# Reshaping a nanobody against a Flavobacteriaceae cytochrome c domain protein

The target was a cytochrome c domain-containing protein from Flavobacteriaceae: MKSINIPILLLSLIILSGCSNDSQSDLVEEQNPGASVTYSNTIQAIINNNCVGCHSNPPRNGAPFPLSNFDEVSTRANSGQLLRAISRQTGEPRAMPPSGRLPQATIDLVEQWIDEGLQEN

The starting nanobody was: AVQLQASGGGFVQPGGSLRLSCAASGFTISTGRMGWFRQAPGKEREFVSSILTRIGYTNYADSVKGRFTISRDNSKNTVYLQMNSLRAEDTATYYCAKRQYRGGGSSNYYWGQGTQVTVSS

Predicted starting complex, target first:
Amino acid sequence: MKSINIPILLLSLIILSGCSNDSQSDLVEEQNPGASVTYSNTIQAIINNNCVGCHSNPPRNGAPFPLSNFDEVSTRANSGQLLRAISRQTGEPRAMPPSGRLPQATIDLVEQWIDEGLQEN
Amino acid sequence: AVQLQASGGGFVQPGGSLRLSCAASGFTISTGRMGWFRQAPGKEREFVSSILTRIGYTNYADSVKGRFTISRDNSKNTVYLQMNSLRAEDTATYYCAKRQYRGGGSSNYYWGQGTQVTVSS
Repeated sequence: MKSINIPILLLSLIILSGCSNDSQSDLVEEQNPGASVTYSNTIQAIINNNCVGCHSNPPRNGAPFPLSNFDEVSTRANSGQLLRAISRQTGEPRAMPPSGRLPQATIDLVEQWIDEGLQEN
Repeated sequence: AVQLQASGGGFVQPGGSLRLSCAASGFTISTGRMGWFRQAPGKEREFVSSILTRIGYTNYADSVKGRFTISRDNSKNTVYLQMNSLRAEDTATYYCAKRQYRGGGSSNYYWGQGTQVTVSS
């Protein structure tokens, strides 16, 4: 039995077709429900998953303050410290998280929460 | 209806200053992200500056940092752009904008009518 190699060559050209399925679709749909961003529905999970490892109560690894509850997070959000830190590029002084910048869509949810008045629920 | 009225444009020599004003009606600026964009003939509209009015958090395009200052007066429902050390490349129509966080997930802006800034000797 002989292997046929010609069909495989045609398949490789299809793989080079561009993908335009970058970031937008997944995060855009999740911003719609409820129209509002609250600490309990969105921000708590973002902070717990990305920040609380160091910003615990008490803080660890040189973190200057906790981010373990609504009051603590909303204080840093209201002052502008939270947005400033997470908006910096990876490698800039005081950029957060130290491991790398969050996706821009995640940062936009934090901005929306601040813009909508720092609602808890 | 929402309206944004930009004013304060004009002719100025290089090194000069102008202050643009954006009076908002139909909504309060006490929440939301307000911004300035500009468009030179034959170019795409580009970001200049923005302010998250609830907390006073500002952003600037690199090309204007140190020369332009965005501010707001919530009691007058007005945003300002102080433009100093103007250069020929600052010549453009300047637009005031309000960011929307509506469903559909895109960062849409309401645009006012522009005001012309011409920097020429």

The site centered on an acidic target helix bearing Asp108, Glu111, Gln112, Ile114 and Asp115. The nanobody met it with Arg33 from CDR1 and Arg99 and Tyr101 from CDR3, while CDR2 covered the helix's end and reached target Leu83 and Arg84.

Numbering is sequential along each chain, and residues are the nanobody's unless marked as the target's. All structures and binding effects here, however reasonable, were computed rather than measured. Each round's swaps were made on the best design so far, the template, and judged against it.

## Round 1: R99K/G104Y

In CDR3, Arg99 formed salt bridges with target Asp108 and Glu111, while Gly104 had no steady partner. R99K/G104Y was predicted to favor complex formation and became the template.

Lys99 kept both bridges. In a shifted pose, Tyr104 lay against target Val37, Thr42 and Leu109 and hydrogen-bonded to that threonine. The Gly103 backbone gained a bond to target Gln112, while Arg54 lost one to target Asp115. The added surface may have helped, but neither swap was tested alone.

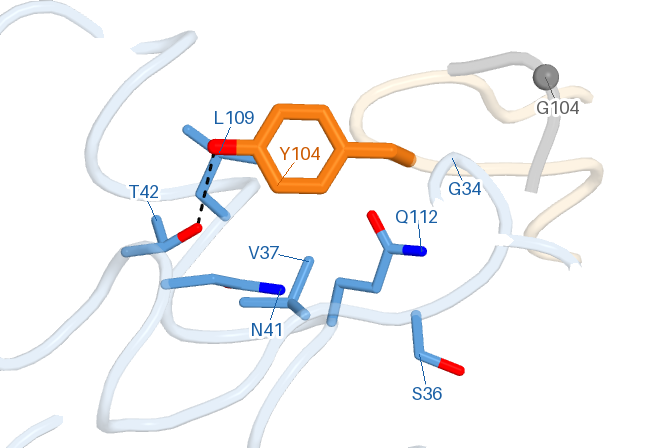
G104Y near target Val37, Thr42 and Leu109, with the old residue gray, the new one orange and the target's residues blue. Each close-up shows one of several predicted models, with close polar atoms joined by dashes; the text goes by what most predictions agree on, which may be fewer bonds.

## Round 2: L52H/Y101K

Leu52 in CDR2 rested on target Glu111. Tyr101 hydrogen-bonded to the same glutamate and lay across target Gln112 and Asp115. The variant's modelled grip loosened sharply, and the template stayed.

No reliable pose emerged. A positive charge might seem suited to this helix, but lysine lacks the ring's flat packing surface, and His52 may also have hurt.

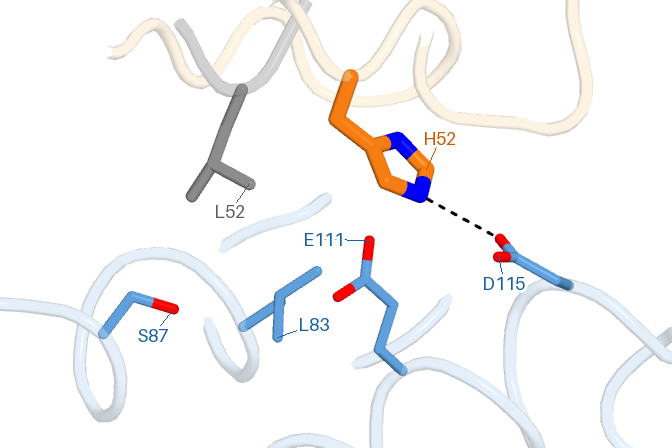
L52H beside target Leu83, Ser87, Glu111 and Asp115.

## Round 3: R54G/Y57R

In CDR2, Arg54 only grazed target Asn78, and Tyr57 grazed target Ser87. The mutant's predicted binding was diminished, and it was dropped.

It could not be placed with confidence, and such light contacts hardly explained the loss. Glycine may have made the loop too flexible.

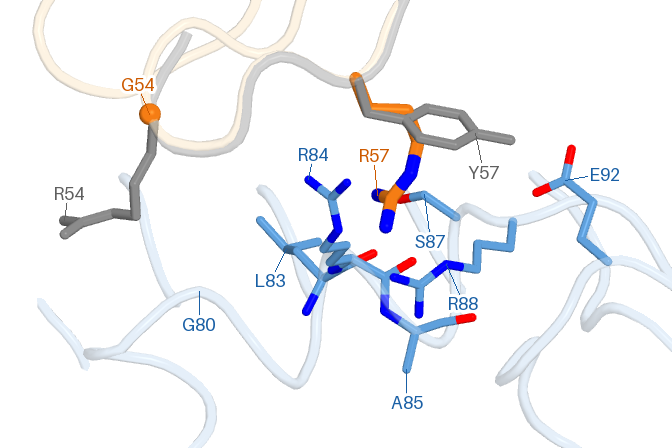
R54G/Y57R with target Leu83, Arg84, Ser87 and Arg88.

## Round 4: L52K/Y101R

Leu52 and Tyr101, both in contact with target Glu111, were replaced with basic residues. L52K/Y101R was expected to strongly disfavor complex formation and was discarded.

Again there was no trustworthy pose. Complementary charge apparently could not replace the fit of the original side chains.

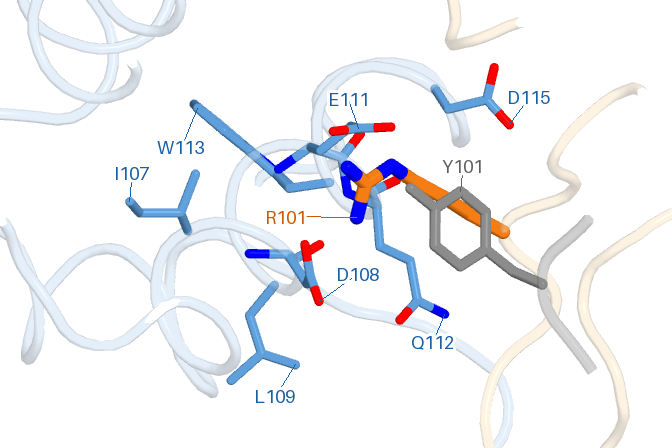
Y101R near target Asp108, Glu111, Gln112 and Asp115.

## Round 5: Y101E/G105N

Tyr101 sat on the acidic helix, and the nearby Gly105 backbone hydrogen-bonded to target Gln112. The variant's computed grip loosened, leaving the template in place.

Its pose was uncertain. Glutamate among target carboxylates could be repelled, though basic residues had not worked here either, so losing the ring was a plausible common cause.

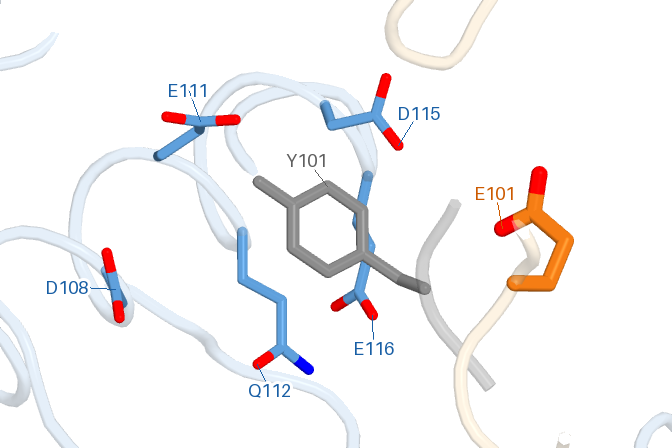
Y101E among target Asp108, Glu111, Asp115 and Glu116.

## Round 6: Y57F/Y104G

Tyr57 brushed target Ser87, while Tyr104 covered target Val37, Thr42 and Leu109. In this mutant, predicted binding was roughly preserved, and the template was unchanged.

The pose moved, setting Phe57 against target Leu83 and Arg84, while Gly104 merely skimmed target Ala105 and Leu109. Arg54 regained its bond to target Asp115, but Gly103 and Gly105 lost theirs to target Gln112. Gains in CDR2 may have offset losses in CDR3.

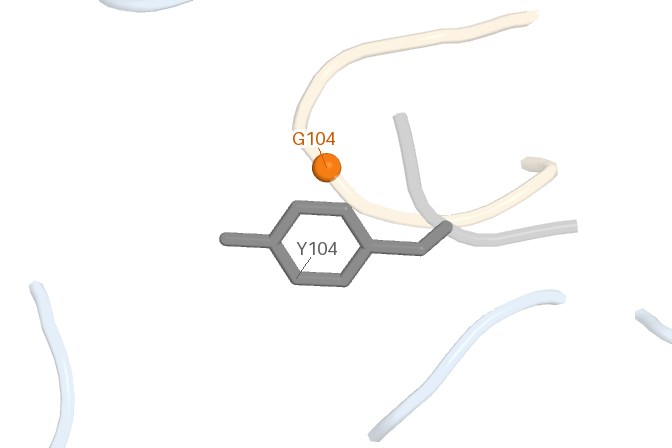
Y104G, with no target residue close enough to be drawn.

## Round 7: I55V/Y101V

Ile55 in CDR2 lightly touched target Gly80, and Tyr101 held its hydrogen bond to target Glu111. I55V/Y101V was predicted to disfavor complex formation heavily and was set aside.

No dependable pose was found. Valine at 101 was probably too short to cover the helix, and its side chain offered no hydrogen bond.

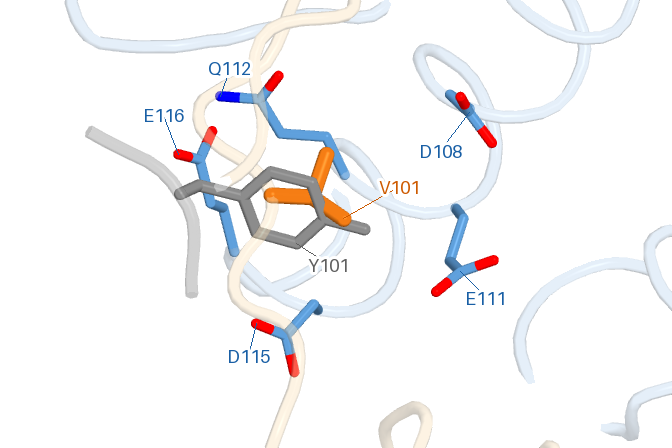
Y101V with target Glu111, Gln112 and Asp115.

## Round 8: I55Q/K99N

Ile55 just reached target Gly80, whereas Lys99 bridged target Asp108 and Glu111. The variant's predicted grip loosened greatly, so the template stood.

The complex could not be modelled convincingly. Removing a positive charge between two carboxylates seemed the likelier cause, though Gln55 could have contributed.

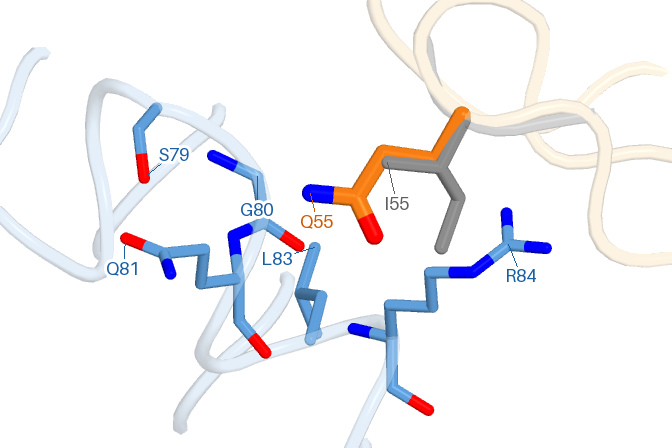
I55Q near target Gly80, Leu83 and Arg84.

## Round 9: R102L/Y104G

Arg102 in CDR3 had no lasting contact, and Tyr104 occupied the patch around target Thr42. The mutant's computed binding was essentially preserved, and it was not adopted.

In an altered pose, Leu102 brushed target Asn32 and Gly34, Gly104 made only glancing contacts, and the backbone bonds to target Gln112 disappeared. Together with round 6, this suggested that Tyr104 mattered less than its contacts implied.

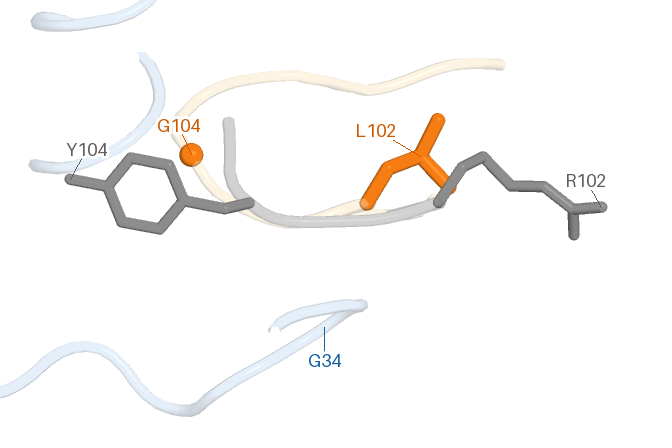
R102L/Y104G with target Gly34.

## Round 10: Y57H/K99Y

Tyr57 scarcely met target Ser87, while Lys99 paired with target Asp108 and Glu111. Y57H/K99Y was expected to disfavor complex formation severely and was rejected.

There was no credible pose to inspect. As in round 8, a neutral residue at 99 could not form salt bridges, pointing to a need for charge there.

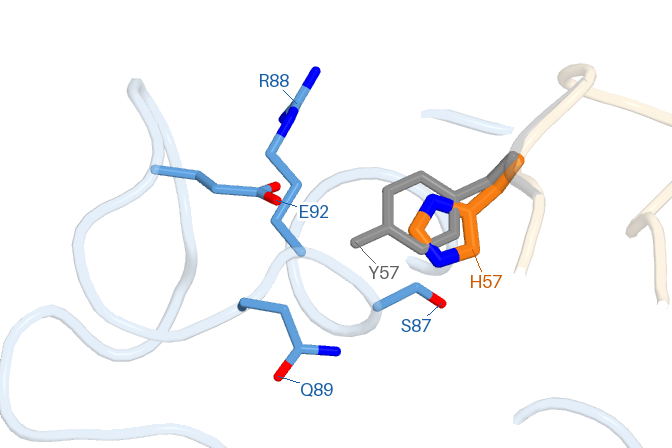
Y57H beside target Ser87, Arg88 and Glu92.

## Round 11: R33Y/S106G

Arg33 lay against target Glu111 and formed a salt bridge with it, while Ser106 in CDR3 grazed target Gln112. The variant's modelled grip tightened, making it the new template.

Tyr33 kept the packing without the bridge, and Gly106 remained peripheral. As the pose adjusted, Arg54 recovered its bond to the target Asp115 backbone, and Ile55 settled on target Asn78. With Lys99 already near the glutamate, a second positive charge was perhaps unnecessary.

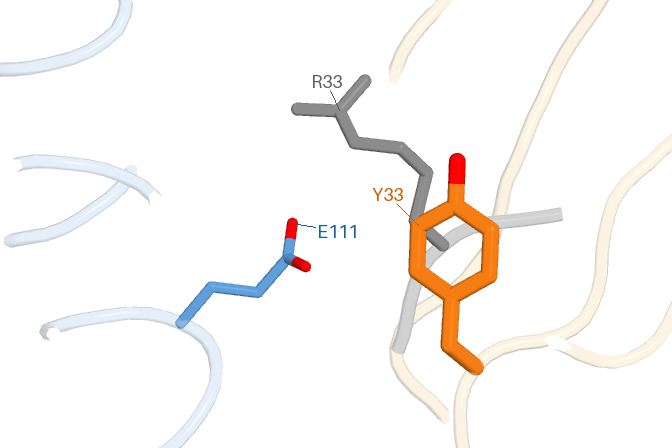
R33Y next to target Glu111.

## Round 12: Y57F/Q100N/N108S

Tyr57 now rested on target Leu83 and Arg84 and hydrogen-bonded to target Ser87. Gln100 and Asn108 in CDR3 had no steady partners. Predicted binding was enhanced in this mutant, which became the template.

Phe57 gave up the hydrogen bond but extended its packing to target Gly80. In the shifted pose, target Asp108 gained a salt bridge from Lys99 and a hydrogen bond from Ser107. These gains may have outweighed lost packing at Leu52 and Ile55 and the approach of Asp62 to the like-charged target Glu92. No single swap could be credited.

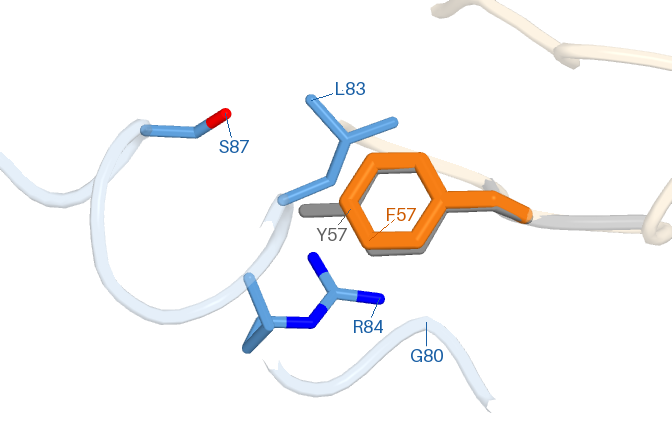
Y57F with target Gly80, Leu83, Arg84 and Ser87.

## Round 13: Y101L/Y110R

Tyr101 spanned target Asp108, Glu111, Gln112 and Asp115, still hydrogen-bonded to the glutamate. Tyr110 in CDR3 made no stable contact. Y101L/Y110R was predicted to strongly disfavor complex formation and was not kept.

The pose became unreliable, suggesting that hydrophobic bulk alone was insufficient at 101.

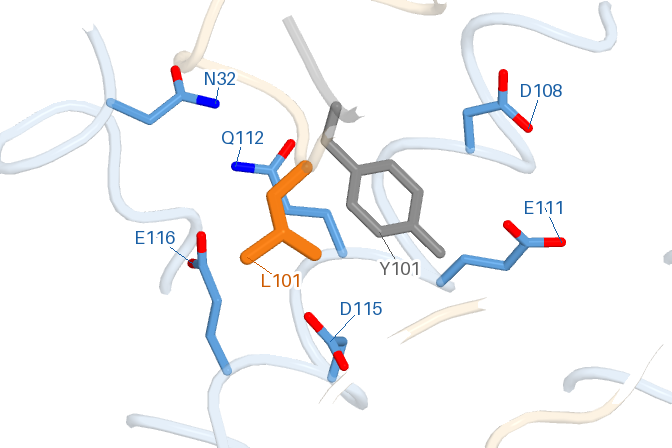
Y101L near target Asp108, Glu111, Gln112 and Asp115.

## Round 14: T58A/Y101F

The backbone of Thr58 in CDR2 hydrogen-bonded to target Arg84, as Tyr101 did to target Glu111. The variant's computed grip loosened, and the template was retained.

Both bonds vanished, although Phe101 still covered target Glu111, Gln112 and Asp115. The pose shifted, with Tyr33 now bonding to target Glu111 and Ser107 releasing target Asp108. The ring seemed sufficient to hold a pose, and the hydroxyl probably added something, though Ala58 clouded the comparison.

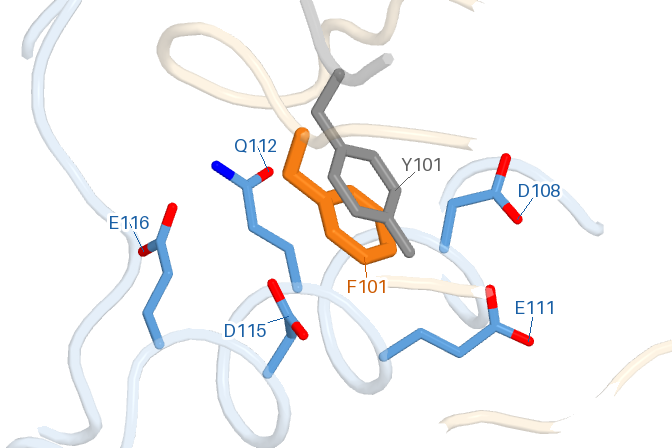
Y101F beside target Glu111, Gln112 and Asp115.

## Round 15: G56L/N59Q

In CDR2, Gly56 had no persistent contact, and Asn59 skimmed target Arg84 and Ser87. The mutant's predicted binding was enhanced, and it took over as the template.

The pose moved, yet Leu56 found no steady partner and Gln59 skimmed the same residues. The contacts did not explain the gain.

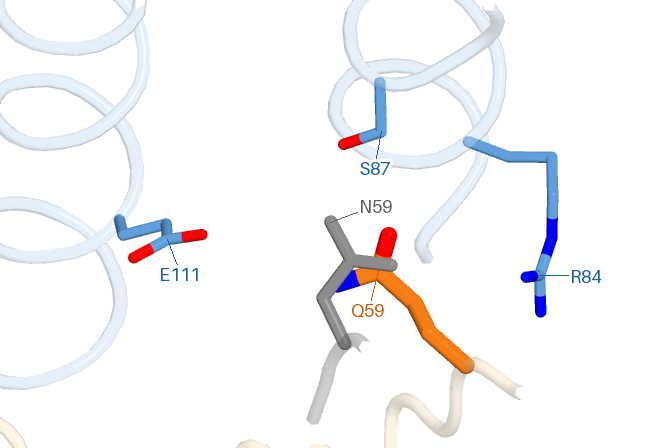
N59Q with target Arg84, Ser87 and Glu111.

## Round 16: R54Y/F57M

Arg54 hydrogen-bonded to the backbone of target Ile114 and Asp115, and Phe57 covered target Gly80, Leu83 and Arg84. R54Y/F57M was expected to disfavor complex formation markedly and was dropped.

In a changed pose, Tyr54 lay on target Gly117 and Leu118 without those bonds, and Met57 lost target Gly80. Arginine had probably suited the exposed carbonyls at the helix's end, though losing the ring at 57 may also have mattered.

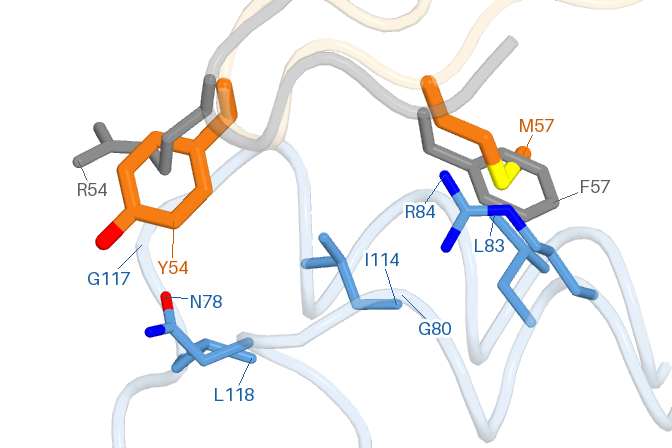
R54Y/F57M with target Leu83, Arg84, Ile114, Gly117 and Leu118.

## The final design and what the target wanted

The best design came from round 15: AVQLQASGGGFVQPGGSLRLSCAASGFTISTGYMGWFRQAPGKEREFVSSILTRILFTQYADSVKGRFTISRDNSKNTVYLQMNSLRAEDTATYYCAKKNYRGYGGSSYYWGQGTQVTVSS

It carried R33Y/G56L/Y57F/N59Q/R99K/Q100N/G104Y/S106G/N108S, had a confidently modelled interface, and was predicted to bind far better than the start.

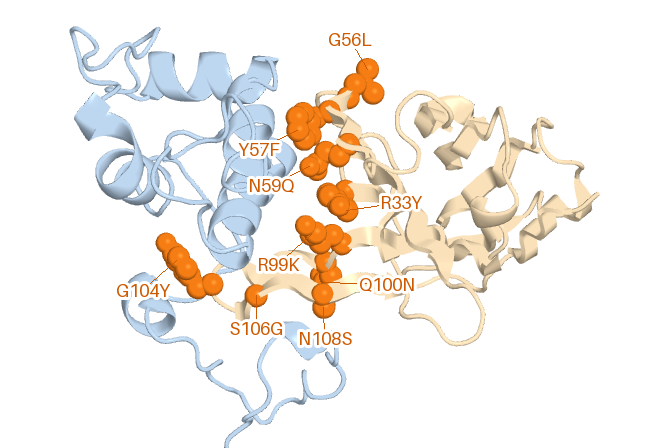
The final complex, with the target pale blue, the nanobody pale orange and the changed side chains as orange spheres.

Because swaps always came in groups, preferences at single positions remained inferences. On the acidic helix, the predictions favored tyrosine at 101 for packing and hydrogen bonding, and a positive residue at 99 between target Asp108 and Glu111. In CDR2, they favored arginine at 54 for the helix's end, and phenylalanine or tyrosine at 57 against target Leu83 and Arg84. Hydrophobic Leu52 and Ile55 stayed beside target Ile114, position 33 accepted tyrosine, and the ring at 104 appeared optional.

The predictions argued against neutralizing 99, removing Arg54, or exchanging Tyr101 for a charged or aliphatic residue, even one whose charge complemented the target.